Mutations in a nanobody designed against BolA

The target was cell division protein BolA from Acidithiobacillaceae: MSKTLLEKALREALTPELLEVRDRTEAHAGHSGASEGGHYELTVVSRRFEGLSALDRHRLVYDVSARIPHIHALAIRAWTPDEHAQRAARRSTGRSRPVVL

The starting nanobody, numbered sequentially along its chain, was: EVQLVESGGGVVQPGGSLRLSCAASGFTVSGSILYWYRQAAGIERELIASIVGKGWIKYVKSVKGRFTISRDNSENTMYLQMNSLRAEDTGLYYCAKASEDIMLIGGPFTDLNIYWGQGTLVTVSS

Structure prediction before any mutation:
Amino acid sequence: MSKTLLEKALREALTPELLEVRDRTEAHAGHSGASEGGHYELTVVSRRFEGLSALDRHRLVYDVSARIPHIHALAIRAWTPDEHAQRAARRSTGRSRPVVL
Amino acid sequence: EVQLVESGGGVVQPGGSLRLSCAASGFTVSGSILYWYRQAAGIERELIASIVGKGWIKYVKSVKGRFTISRDNSENTMYLQMNSLRAEDTGLYYCAKASEDIMLIGGPFTDLNIYWGQGTLVTVSS
């Protein structure tokens, strides 16, 4: 399946500390392009993004993903480990105060 | 603050041409990932073209060969040249910029954090 191939390719190319691949094809059923392939949301956390601009990260993920057949659309969150840790920390401190429900 | 303003829509006959403009402020078009979307009646917005940085340009099949995305960095403006227009190209055309945390490749993802213009109407009628 394209999801498994995509996961394997991303792990090989980017050695991510976290990789999530969510199939969103059902959520986009009925769009004109839905029959052309799968829709995936990616979260990729990798040190390979350190020092890279958003454009460079886009190209890096695209170059890997373009080899995988039957992918119509990707929405990509590409973070360094530090960026991901900062987001996780913000979610924890954003809870109410006893905060630990 | 990011702003996008579309212009250049109008009424044309099938086979005609239009050039849409997307004037940008609050960021530079040359350093950005920018998109054209369109919305026909009864359908969600669909991605039709994207330009990534200096030279990565992607089109969906329905417009490939007929539409051309480009930029003028001195005017901080993106363009969509539309040729050989068909009735099915009728719709509201939007330019869009994704936030730096989310990158789009291909297809329609309209439920994400995206900056939109207000749209410009293109009507192709015989």
């Amino acid at each position: 399946m394209s999801k498994t191939l995509l996961e394997k390719a991303l792990r090989e190319a980017l050695t991510p500390e976290l990789l999530e691949v969510r199939d969103r094809t059902e959520a986009h059923a009925g769009h004109s392009g839905a029959s052309e392939g799968g829709h995936y949301e990616l979260t990729v956390v990798s040190r390979r993004f350190e020092g890279l601009s958003a454009l460079d990260r886009h190209r890096l993920v695209y170059d890997v993903s373009a080899r995988i057949p039957h992918i119509h659309a990707l929405a990509i969150r590409a973070w360094t480990p530090d960026e991901h840790a900062q987001r996780a920390a913000r979610r924890s401190t954003g809870r109410s105060r006893p905060v630990v429900l | 603050e990011v702003q996008l303003v579309e212009s250049g829509g109008g009424v044309v006959q099938p086979g005609g041409s239009l050039r849409l403009s997307c004037a940008a402020s609050g960021f530079t078009v040359s350093g950005s990932i920018l998109y054209w979307y369109r919305q026909a009646a009864g359908i969600e917005r669909e991605l039709i073209a994207s330009i990534v940085g200096k030279g990565w340009i992607k089109y969906v099949k329905s417009v490939k060969g007929r539409f051309t995305i480009s930029r003028d960095n001195s005017e901080n403006t993106m363009y969509l040249q539309m040729n050989s227009l068909r009735a099915e190209d009728t719709g509201l055309y939007y330019c869009a910029k994704a936030s730096e945390d989310i990158m789009l490749i291909g297809g329609p993802f309209t439920d994400l954090n995206i900056y939109w213009g207000q749209g410009t109407l293109v009507t192709v009628s015989s």

Every structure and effect described here was predicted by computation, and none was confirmed by experiment.

The first candidate carried K58→R + L104→I. Binder K58, in CDR2, had packed against and hydrogen-bonded to target Y62, while L104, in CDR3, had rested on target A75. Predicted binding stayed about level, and the starting design was retained. Both new residues only grazed the target, and their conserved chemistry may explain the indifference.

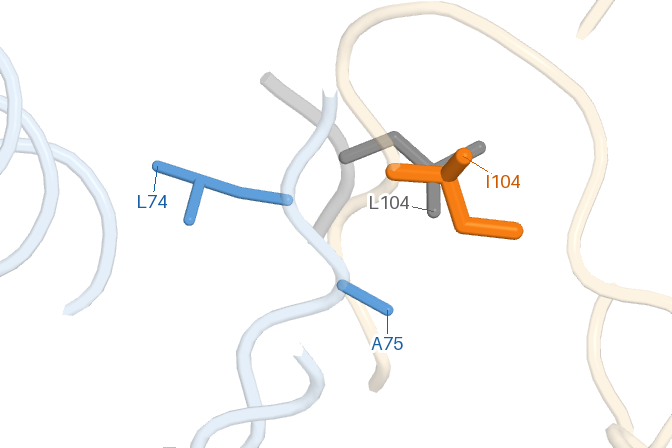
L104→I beside target L74 and A75, with the old side chain gray, the new one orange and target residues blue. Here and below, any dashes link polar atoms that lie close in one sampled model; the discussion ignores those that don't recur across predictions.

In I33→Y + L104→I, the same CDR3 mutation accompanied one in CDR1, where I33 had leaned on target L55. This variant was expected to bind far more tightly and became the best design so far. Y33 hydrogen-bonded to the backbone of target L55 and to H58, against which it also packed, while I104 skimmed target L74 and A75. A ring bearing a hydroxyl plausibly suited this partly polar helix, although it was never tried alone.

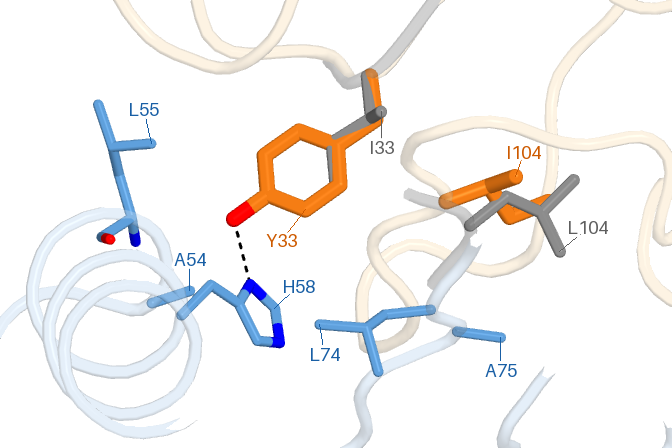
I33→Y + L104→I near target L55, H58, L74 and A75, with the old binder laid onto the new pose.

K58→L + I104→M replaced a lysine lying against target Y62 and an isoleucine in light contact with target L74 and A75. Given these mutations, the nanobody was predicted to bind worse than the best design so far. M104 remained peripheral, L58 found no stable partner, and binder D101 lost its salt bridge to target R87. Leucine may have lacked the reach to meet Y62.

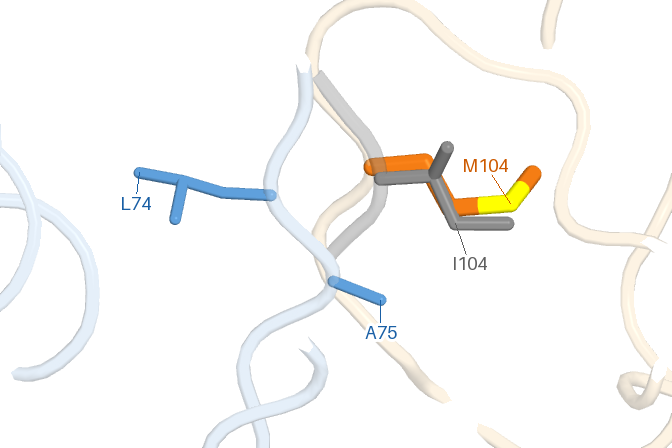
I104→M beside target L74 and A75.

W56→Y + M103→D altered two loops. W56 had covered target R59 and Y62, while M103 had packed against target H58 and shared a backbone hydrogen bond with I76. Under this pair, modelled binding was far worse. No reliable pose emerged, so contacts could not explain the loss, though shrinking one packing group and placing a charge at another could each have contributed.

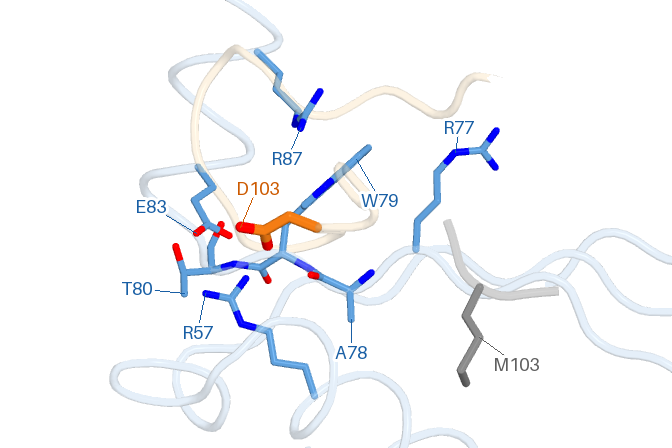
M103→D laid onto the earlier design's pose, near target R57, R77, W79 and R87.

With I104→W + L112→G, the mutated residues were the peripheral isoleucine and a CDR3 leucine resting on target E41. Were they adopted, the target was predicted to be held far more weakly. The complex could not be placed with confidence. Crowding by tryptophan and added flexibility from glycine were both possible causes.

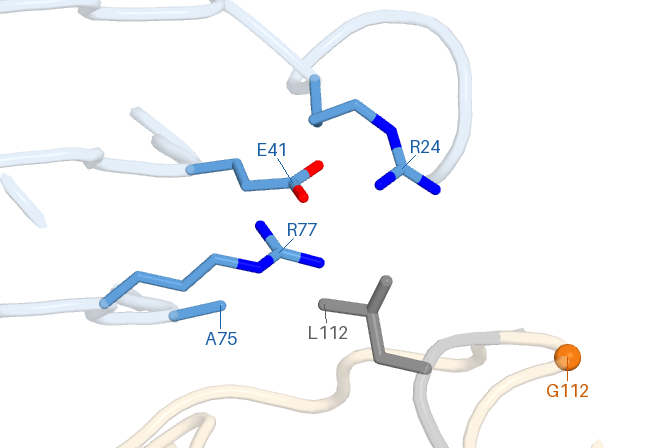
L112→G laid onto the earlier design's pose, near target R24, E41, A75 and R77.

I102→T changed a CDR3 residue that had packed against target R77. It rendered the nanobody a weaker binder in the prediction. T102 kept that packing and added a hydrogen bond to R77, but binder D111 now lay near the like charge of target E41. The new bond probably did not repay the loss of hydrophobic surface.

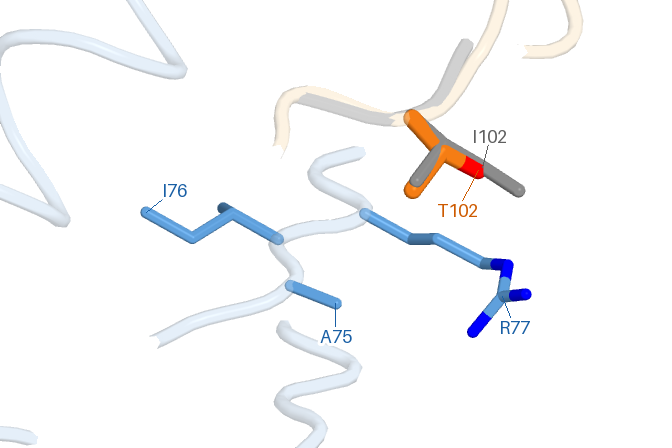
I102→T beside target A75, I76 and R77.

I105→Y enlarged a CDR3 residue that had touched target Y62 and formed a backbone hydrogen bond with target L74. Computed binding fell sharply. Y105 preserved both interactions and added packing against target L74 and I76, yet binder D101 lost its backbone hydrogen bond to target H58, and binder P108 its packing against target H28. The larger ring may have displaced the rest of the loop.

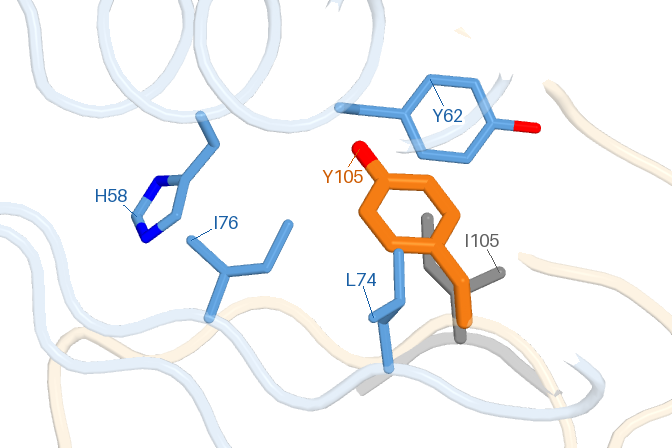
I105→Y among target H58, Y62, L74 and I76.

D101→V replaced the CDR3 aspartate that had made the backbone hydrogen bond to target H58 and the salt bridge with R87. The variant was expected to bind far less tightly than the best design so far. V101 made neither interaction and only brushed nearby residues, suggesting that a nonpolar group could not stand in for the acid.

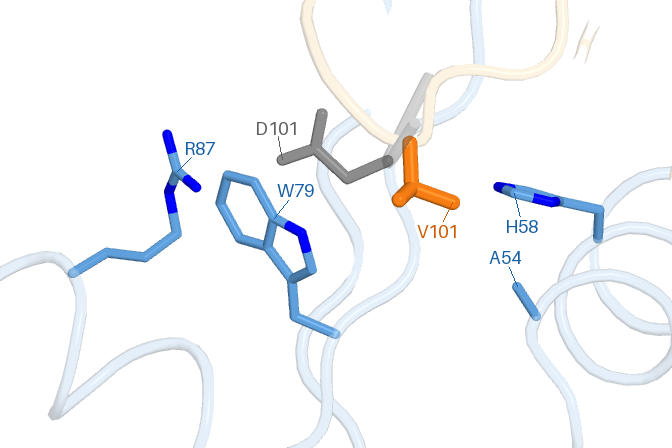
D101→V near target A54, H58, W79 and R87.

G107→V added a side chain where CDR3 had passed lightly over target H39, H72 and A73. With it, the nanobody was predicted to bind far worse. V107 had the same faint contacts, and although binder L112 left target E41, other contacts were gained, so the cause was unclear. The loop may have needed a backbone conformation favored by glycine.

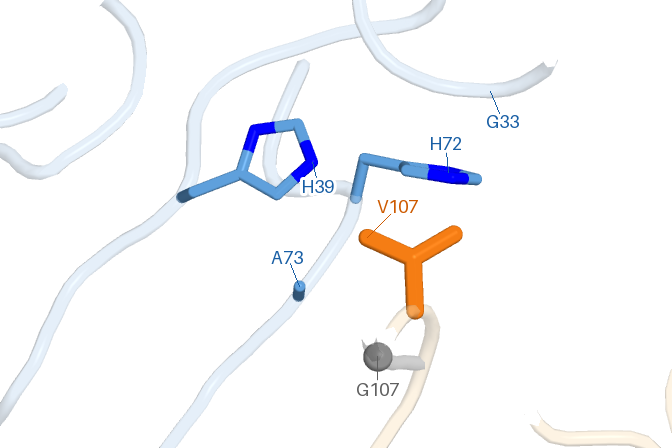
G107→V near target G33, H39, H72 and A73.

I105→P returned to the residue that met target Y62 with its side chain and L74 with its backbone. Under this mutation, predicted binding was far poorer, and no dependable pose was obtained. Proline lacks an amide hydrogen and restricts the backbone, which could have prevented pairing with the target strand.

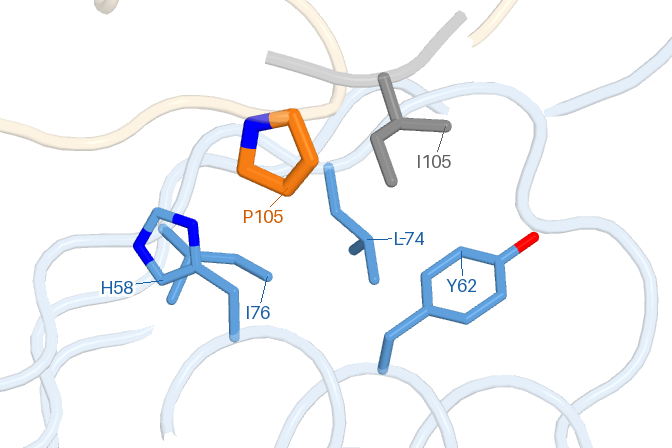
I105→P with target H58, Y62, L74 and I76.

D101→Q + I104→V exchanged the aspartate bonded to target H58 and R87 and shortened the residue beside target L74 and A75. Had the pair been kept, the modelled hold on the target would have been weaker. Q101 lost both bonds, and V104 stayed marginal. As with valine at 101, removal of the charge was a plausible cause.

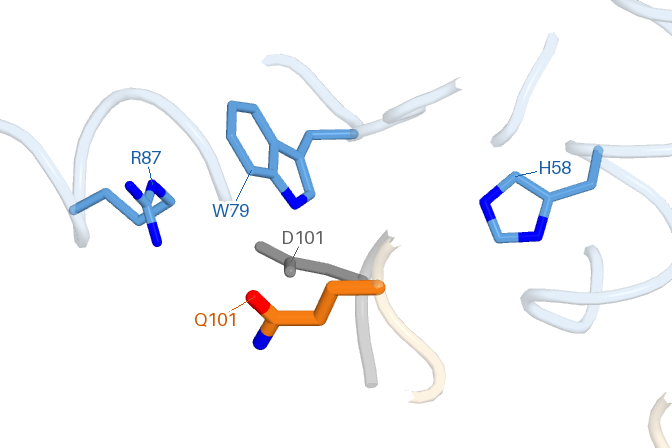
D101→Q near target H58, W79 and R87.

I102→Y + L112→S changed residues that had rested on target R77 and E41, respectively. The mutations made the nanobody a far weaker predicted binder. Y102 packed against target A75 and R77, and S112 engaged V100 and L101 at the target's C terminus. However, the bond from binder D101 to target H58 disappeared, as did the salt bridge from binder D111 to target R24. These losses may have outweighed the new contacts.

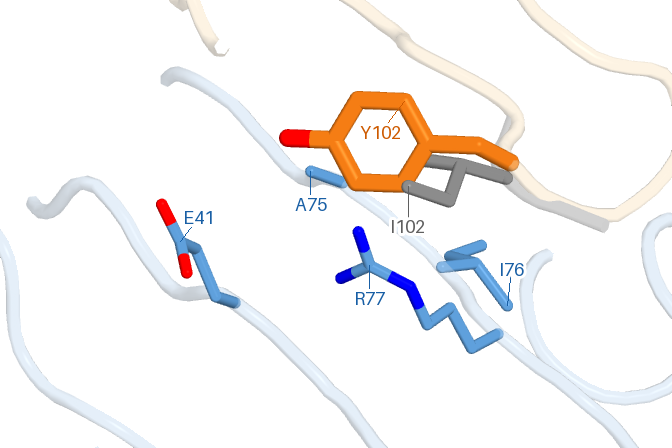
I102→Y near target E41, A75, I76 and R77.

V52→Y + K58→R fell within CDR2, where V52 had scarcely reached target L55 and K58 had lain against target Y62. Predicted binding rose, and this became the best design so far. Y52 packed against L55, and binder R58 hydrogen-bonded to Y62. Binder E100 formed salt bridges with target R77 and R87, while D101 gave up its own and W56 lost its packing against target R59 and Y62. Fuller coverage of L55 may have helped, but neither mutation was isolated.

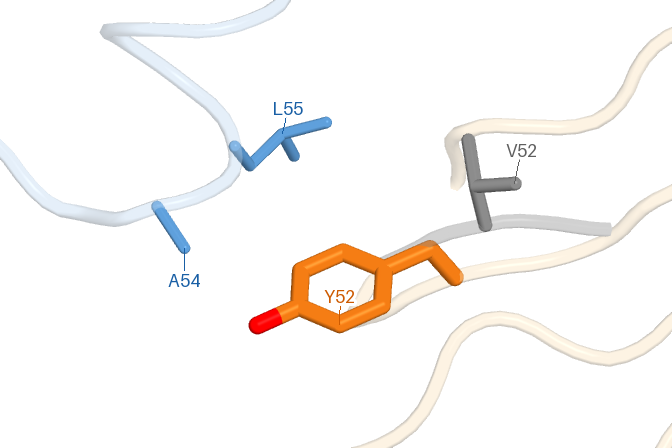
V52→Y beside target A54 and L55.

M103→N + I104→L replaced a methionine then packed against target H58 and I76 and restored the starting leucine beside target A75. This candidate was expected to bind far less tightly than the best design so far. N103 kept the H58 contact and the backbone bond to I76 but no longer packed against I76, while L104 settled on A75. Together with the aspartate candidate, this suggested that short polar side chains suited position 103 poorly, though neither was tried alone.

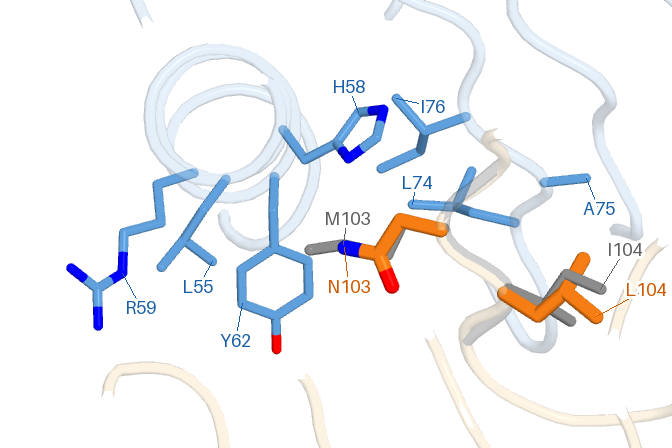
M103→N + I104→L near target H58, Y62, L74, A75 and I76.

Y52→I + G106→V altered the tyrosine on target L55 and a CDR3 glycine that skirted target H72 and A73. Given both, the nanobody was predicted to bind far worse. Its placement was too uncertain to assign contacts. Loss of the ring or strain around a branched residue in the loop could have been responsible.

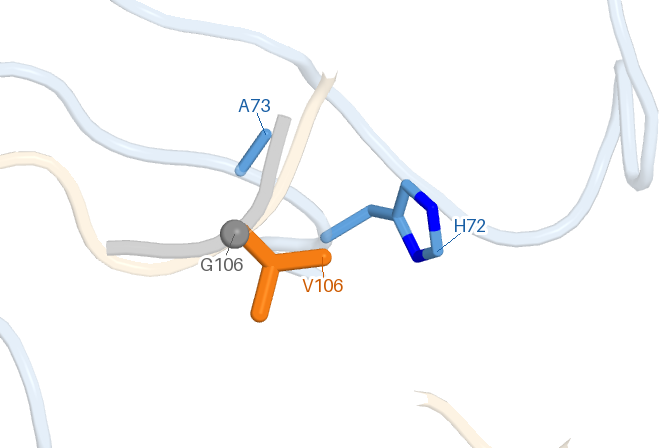
G106→V beside target H72 and A73.

Y52→F removed only the hydroxyl from the ring lying on target L55. Under this mutation, computed binding was better, and it was carried forward. F52 touched L55 only lightly, but binder Y33 regained its hydrogen bond to the L55 backbone and W56 its packing against target R59 and Y62, while E100 lost both salt bridges. The benefit may have been indirect, letting neighboring residues settle against the helix.

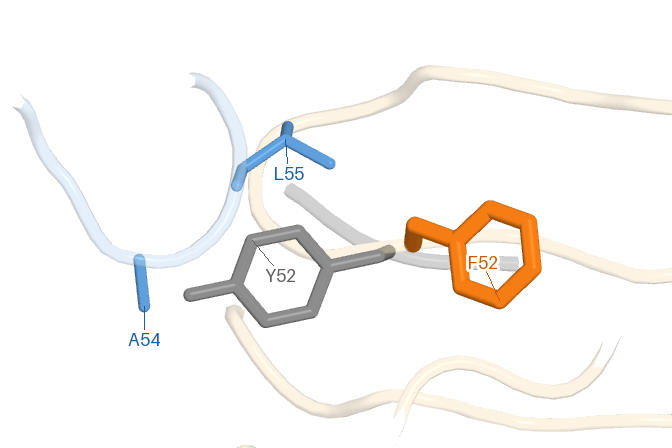
Y52→F beside target A54 and L55.

The best design overall carried I33→Y + V52→F + K58→R + L104→I and was predicted to bind far better than the start, with a confidently modelled interface. Its sequence was: EVQLVESGGGVVQPGGSLRLSCAASGFTVSGSYLYWYRQAAGIERELIASIFGKGWIRYVKSVKGRFTISRDNSENTMYLQMNSLRAEDTGLYYCAKASEDIMIIGGPFTDLNIYWGQGTLVTVSS

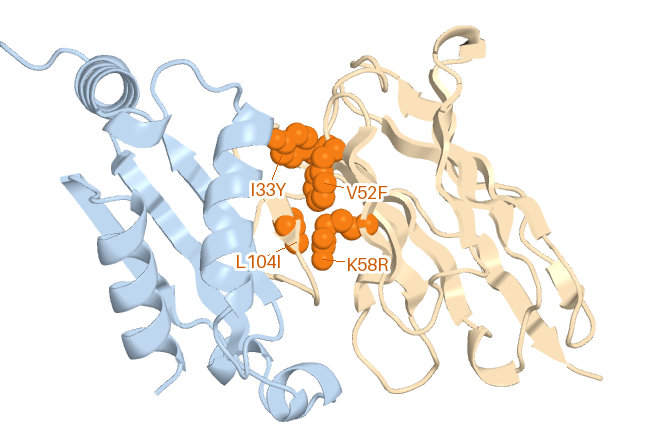
The final complex, with the target pale blue, the binder pale orange and side chains that differ from the start as orange spheres.

Overall, the predictions favored aromatic residues against the target helix bearing L55, H58, R59 and Y62: a hydrogen-bonding tyrosine at binder position 33, phenylalanine at 52 and tryptophan at 56, with a long basic side chain at 58 reaching Y62. Along the target strand from A73 to R77, they favored hydrophobic I102, M103 and I105 in the binder, with the latter two pairing through their backbones, and accepted isoleucine at 104. Binder D101 and D111 supplied acids for target R87 and R24, and F109 packed across the target strands, although D111 and F109 were never varied. The predictions disfavored removing the acid at 101, threonine at 102, tyrosine or proline at 105 and valine at 107. Paired mutations also argued, less directly, against short polar residues at 103, tryptophan at 104, valine at 106 and small residues at 112. Added local contacts were no guarantee of better predicted binding when CDR3 lost its hold elsewhere.